Engineer: The target is the structural subunit of Dr hemagglutinin, from Enterobacteriaceae, and the binder is a nanobody. What is the site like?

Analyst: It spans several strands and adjoining loops, mixing hydrophobic and polar side chains with exposed backbone. All structures and binding changes here are a computational model's predictions, not observations.

Engineer: The target sequence is MKKLAIMAAASMVFAVSSAHAGFTPSGTTGTTKLTVTEECQVRVGDLTVAKTRGQLTDAAPIGPVTVQALGCDARQVALKADTDNFEQGKFFLISDNNRDKLYVNIRPTDNSAWTTDNGVFYKNDVGSWGGIIGIYVDGQQTNTPPGNYTLTLTGGYWAK

The starting nanobody is QVQLQESGGGLVQAGGSLRLSCAASGSPVSTLVVGWYRQAPGKQRELVAVIYEETIQYADSVKGRFTISRDNAKNTVYLQMDSLRPEDTAVYYCNAANLRRPGLGYWGQGTQVTVSS

The two are predicted to dock like this:
Amino acid sequence: MKKLAIMAAASMVFAVSSAHAGFTPSGTTGTTKLTVTEECQVRVGDLTVAKTRGQLTDAAPIGPVTVQALGCDARQVALKADTDNFEQGKFFLISDNNRDKLYVNIRPTDNSAWTTDNGVFYKNDVGSWGGIIGIYVDGQQTNTPPGNYTLTLTGGYWAK
Amino acid sequence: QVQLQESGGGLVQAGGSLRLSCAASGSPVSTLVVGWYRQAPGKQRELVAVIYEETIQYADSVKGRFTISRDNAKNTVYLQMDSLRPEDTAVYYCNAANLRRPGLGYWGQGTQVTVSS
């Protein structure tokens, strides 16, 4: 910062003494805008499903979540639960009034290996991946109050 | 043991249509997560569409053009592909998984779809 300021001040002094060539403004200004993104893009599909209370038995499937990771050849694909959806090592859906939780496990339907670390579910191997993550009831929860329950997962990649 | 057989691939002009079939045996498709995947040369396999119970999901690249459906009487899942583009050229695979018994899914052998401009 100080080096640039010193250079600017010195330039002003020399500009006063030389007038044979120069820039005369005579037009408009153009602006260039560039958006730079990560090459690895992980899309997470929406799942909307209805279950009755009696269907919320241990290990019962809630449904499939689609995941498509492209450009991730050197990255570990990851899903991050919102802070409202993970606590003390467990994932859960949260009711709209934030009072009730439906605890779940998440698992890939293929044989790929994934690890959970503080609300992040990441694939152990690097590479692009397209597949299905199953959401399952974790423990007997047939007393779950009726309502709308949400789990938000954001796609990204894991860096240790 | 679930076995899957894809059919319906072929050569089609851009803007045309094809219907792929994934015929299953060994388990009712009504109990399975059935997905269509595709792999173009030199690219990673990508998910195209999934059906499970009443739930249907599509990749963004095919929404509005492709339709997945299920016929329980024929134990078959279909992928109707409309408004085909050259970038849809790929080998299309179906996959079936049982969410109640997690583990390896079952894959078909694939069917080639080629879309000429």

Numbering is sequential along each chain, with no antibody scheme. What does E53D do in the binder's CDR2?

Analyst: E53 forms a salt bridge with target K51. Predicted affinity stays about level, so the parent sequence stands. The shorter aspartate has no steady contact, suggesting that the bridge contributes little.

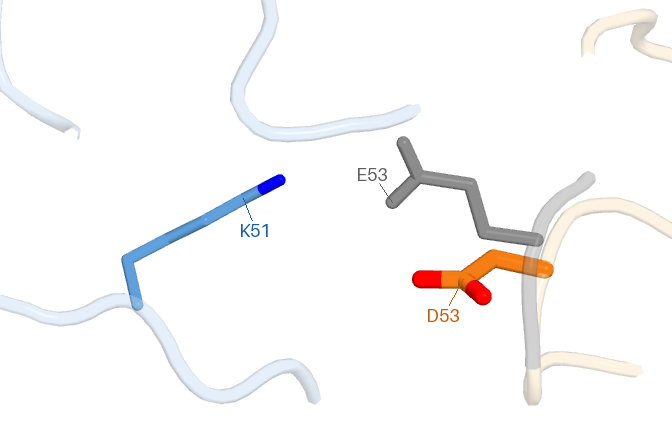
E53D beside target K51, with the old side chain gray, the new one orange and target residues blue. These views use one predicted model apiece and draw its polar contacts as dashes; the discussion ignores those that don't recur across predictions.

Engineer: What about T55W, also in CDR2?

Analyst: T55 rests against target L47. The modelled interaction gets stronger, and this variant becomes the parent sequence. Tryptophan touches both L47 and P64 of the target, so its broad ring probably covers hydrophobic surface that threonine cannot reach.

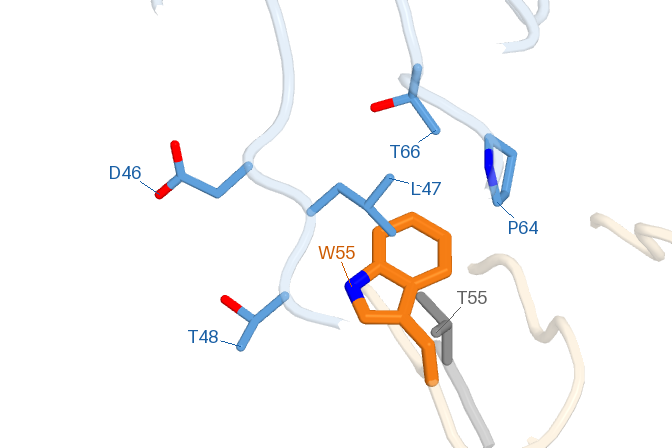
T55W with target D46, L47, T48, P64 and T66.

Engineer: And R100W in CDR3?

Analyst: R100 lies against target P61. Predicted affinity hardly moves, and the mutation is set aside. Tryptophan adds target A60, but binder Q44 loses its hold on target A69, L70 and G71, so gains and losses may cancel.

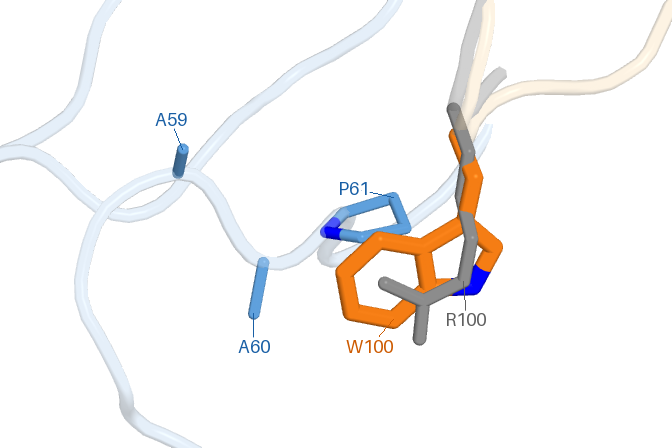
R100W with target A59, A60 and P61.

Engineer: How does G103R fare in that loop?

Analyst: G103 makes a backbone-to-backbone hydrogen bond with target T109. The modelled interaction weakens, so glycine stays. Arginine only grazes target T109 and N111, and the bond is gone. The loop may need a shape that glycine adopts most easily.

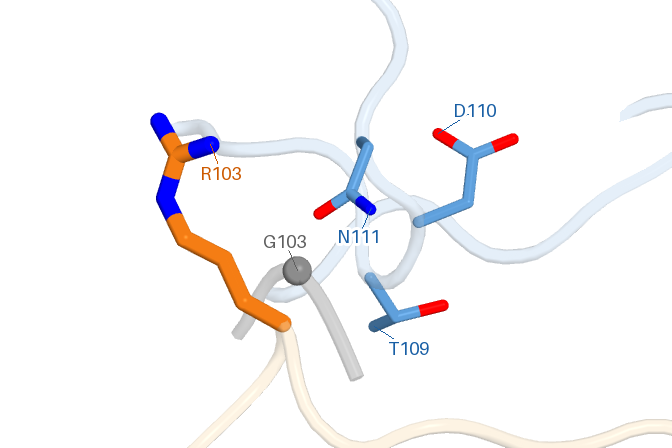
G103R with target T109, D110 and N111.

Engineer: Suppose Y52D in CDR2 comes with L99H and L104T in CDR3.

Analyst: Y52 sits on target G63 and P64. L99 covers those and P61, and its backbone hydrogen-bonds to target Y136, while L104 brushes target T109. Predicted affinity falls sharply, and the variant is dropped. The model cannot place it reliably. Polar groups probably suit this proline-rich patch poorly, though no single mutation can be blamed.

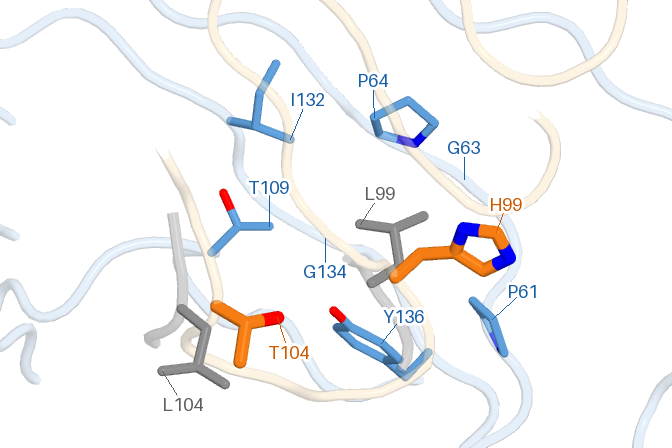
L99H and L104T laid onto the parent's pose, with target P61, G63, P64, T109 and Y136.

Engineer: What happens with P102Y in CDR3?

Analyst: P102 lightly touches target P108, T109 and Y136. This variant has a weaker modelled interaction and is not kept. Tyrosine leans on target R107 instead, and losing proline's rigidity may unsettle the loop.

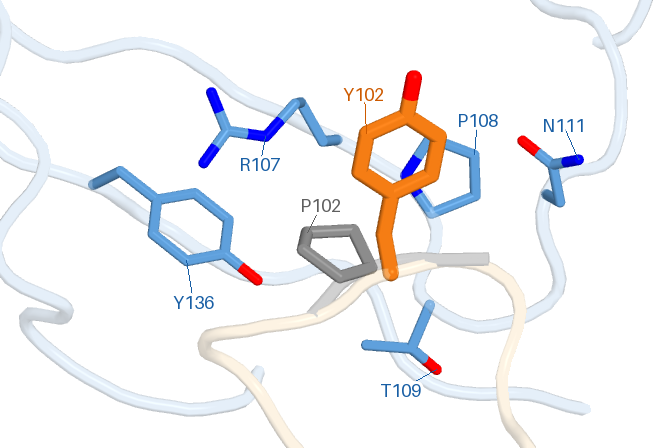
P102Y with target R107, P108, T109 and Y136.

Engineer: And G105D, further along CDR3?

Analyst: G105 has no lasting target contact. Predicted affinity rises, making this the new parent sequence. Aspartate lies against target D110, an odd partner given their like charges. The benefit may be indirect, since binder V50, W55 and P102 gain packing on target I132, T66 and Y136 respectively, though some other contacts disappear.

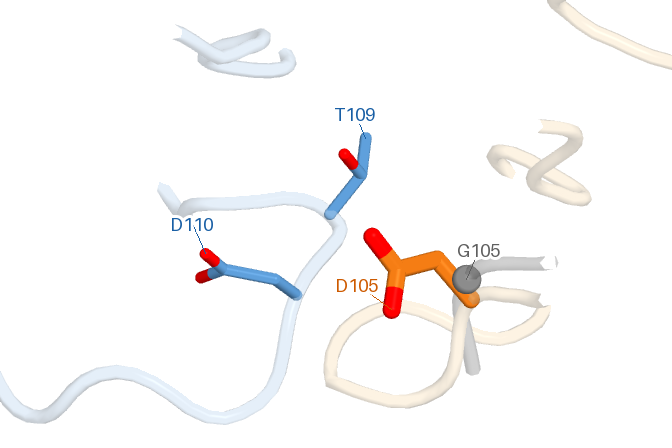
G105D with target T109 and D110.

Engineer: Does R100K change anything?

Analyst: R100 still rests on target P61. The modelled interaction is essentially unchanged, as is the parent sequence. Lysine makes the same contact, so arginine's particular charged tip seems unnecessary.

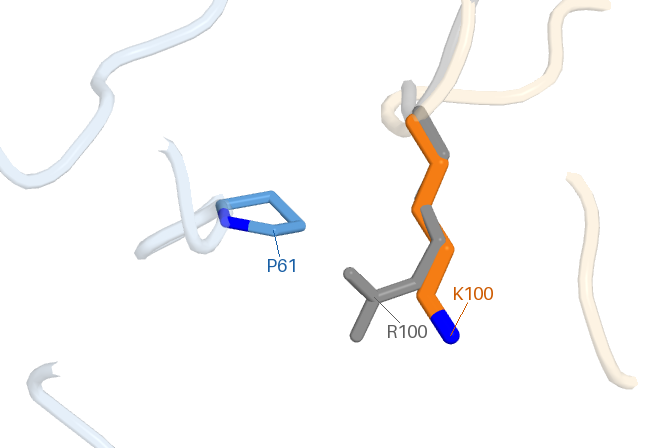
R100K with target P61.

Engineer: What about G103S?

Analyst: G103 has its backbone bond to target T109. Predicted affinity falls, and serine is discarded. The bond shifts to target P108, while binder V33 and P102 lose packing on target I132 and Y136. Even a small side chain seems to disturb the loop.

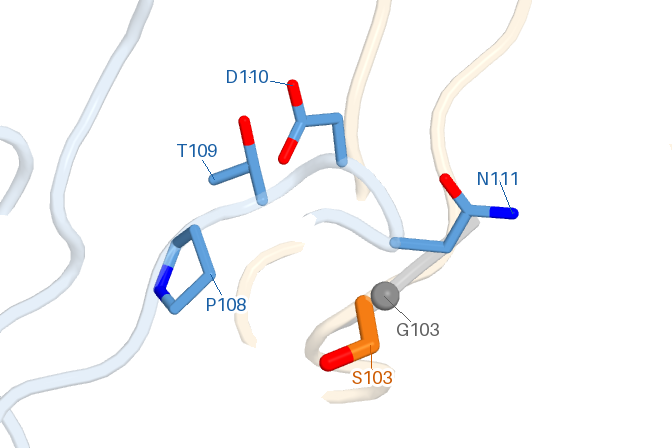
G103S with target P108, T109, D110 and N111.

Engineer: How about D105W?

Analyst: D105 sits against target D110. The modelled interaction gets much weaker, so aspartate remains. Tryptophan hydrogen-bonds to target T109 and touches D110 and G131, but binder L104 loses its backbone bond to T109, and V50 and W55 lose packing. The ring probably makes its contacts by displacing more useful ones.

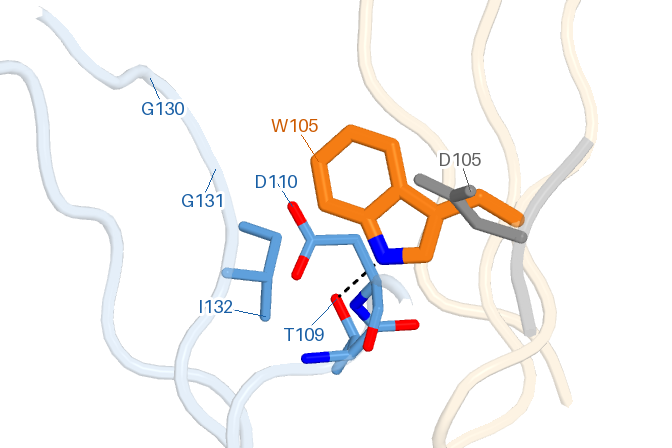
D105W with target T109, D110, G130, G131 and I132.

Engineer: What if T31K in CDR1 joins R100W and L104I?

Analyst: T31 has no steady partner, R100 touches target P61, and L104 bonds to target T109 through the backbone. Together they raise predicted affinity, and all three enter the parent sequence. K31 remains without a partner, W100 adds target A60, I104 keeps the bond, and framework Y37 now meets target G131. R100W alone made little difference in an earlier parent, so the credit cannot be assigned.

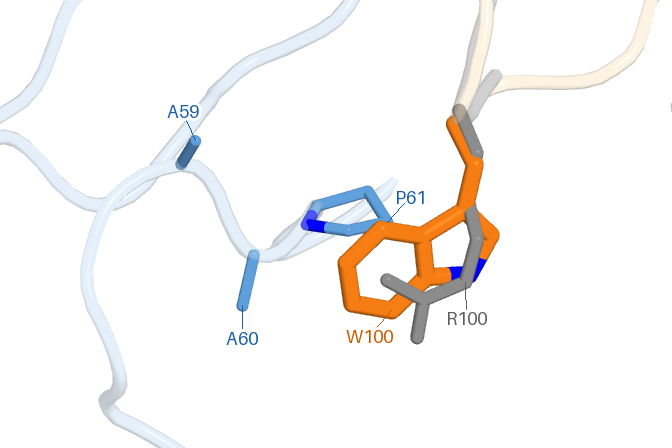
R100W with target A59, A60 and P61.

Engineer: Then A97V, L99I and I104L, all in CDR3?

Analyst: A97 touches target T109, and I104 bonds to its backbone. L99 covers target P61, G63 and P64 and bonds to Y136. Predicted affinity drops, so none is retained. These contacts all survive and I99 adds packing on Y136, while binder Q44 trades a hydrogen bond to target D73 for one to A69. The contacts do not clearly explain the loss.

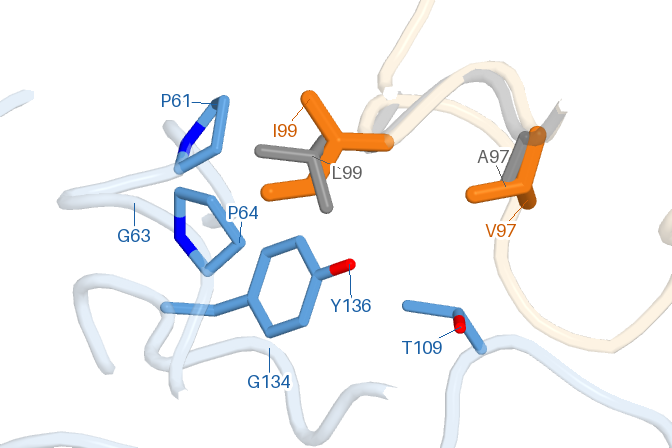
L99I and A97V with target P61, G63, P64, T109 and Y136.

Engineer: How do L99W, P102K and G103R do together?

Analyst: L99 occupies the patch around target P61, P102 rests on target R107 and Y136, and G103 bonds to the backbone of target P108 and T109. The modelled interaction becomes far weaker, and the parent sequence stands. No dependable pose emerges. G103R was already unfavorable alone, and extra bulk at 99 or a positive charge near R107 could add to the cost.

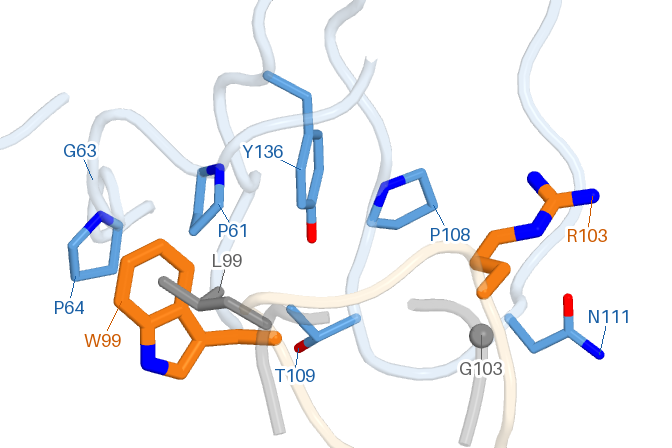
L99W and G103R with target P61, G63, P64, P108, T109 and Y136.

Engineer: And W55T and Q57K in CDR2, with W100Y?

Analyst: W55 spans target L47, P64 and T66 and hydrogen-bonds to the backbone of target D46. Q57 touches target T66, and W100 covers target A60 and P61. Predicted affinity declines, and the variant is left behind. K57 keeps T66 and bonds to D46, but T55 reaches only L47 and Y100 only P61. Reduced hydrophobic coverage is a likely cause, consistent with the earlier T55W result.

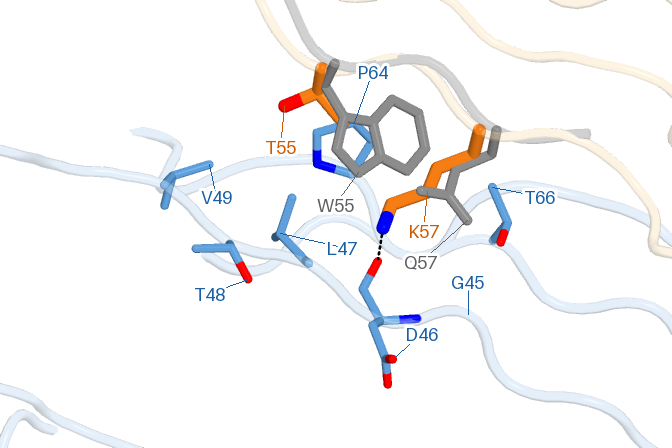
W55T and Q57K with target D46, L47, P64 and T66.

Engineer: What about Q57Y, W100Y and D105Y?

Analyst: The old residues touch target T66, A60 and P61, and D110, respectively. Predicted affinity falls steeply, and the parent sequence is kept. Y57 holds T66, Y100 loses A60, and Y105 lies on target T109 and D110, while binder I104 loses its backbone bond to T109. That echoes D105W and suggests trouble with a ring at 105, though this variant does not isolate it.

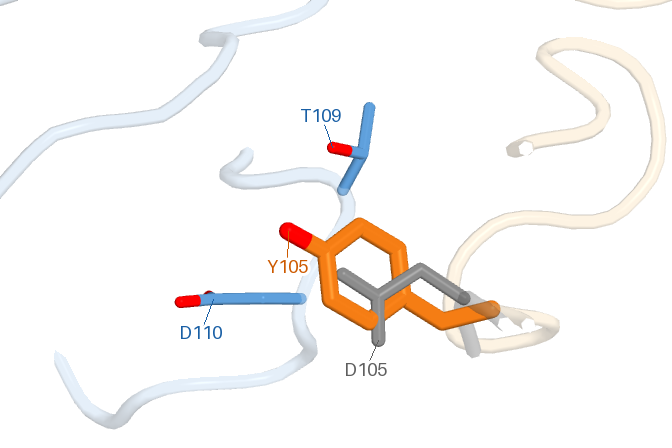
D105Y with target T109 and D110.

Engineer: Which design comes out best overall?

Analyst: The one carrying T31K, T55W, R100W, L104I and G105D. Its predicted affinity is far above the start's, and its interface is modelled with confidence.

Its sequence is QVQLQESGGGLVQAGGSLRLSCAASGSPVSKLVVGWYRQAPGKQRELVAVIYEEWIQYADSVKGRFTISRDNAKNTVYLQMDSLRPEDTAVYYCNAANLWRPGIDYWGQGTQVTVSS

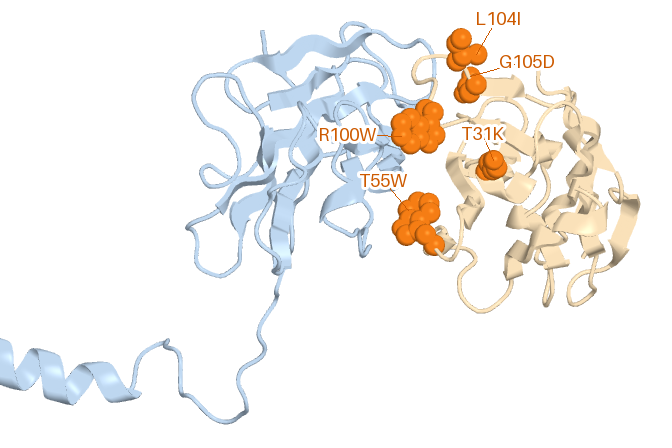
The whole final complex, target pale blue and binder pale orange, with side chains that differ from the start as orange spheres.

Engineer: So what does this target want from a binder?

Analyst: The predictions favor hydrophobic cover over target L47, P61 and P64, supplied by binder W55, Y52 and L99, with the clearest evidence for tryptophan at 55. They also favor a CDR3 backbone that hydrogen-bonds to target P108 and T109, with proline at binder 102, glycine at 103 and aspartate at 105. Framework contacts persist too, including binder D60's salt bridge to target R43, though mutations there are untested.

Binder 53 tolerates a shorter acid, and 100 accepts arginine, lysine or tryptophan. The predictions argue against side chains at 103, large rings at 102 or 105 and, less certainly, polar replacements at 52 and 99. Added contacts appear to help only when the existing backbone bonds survive.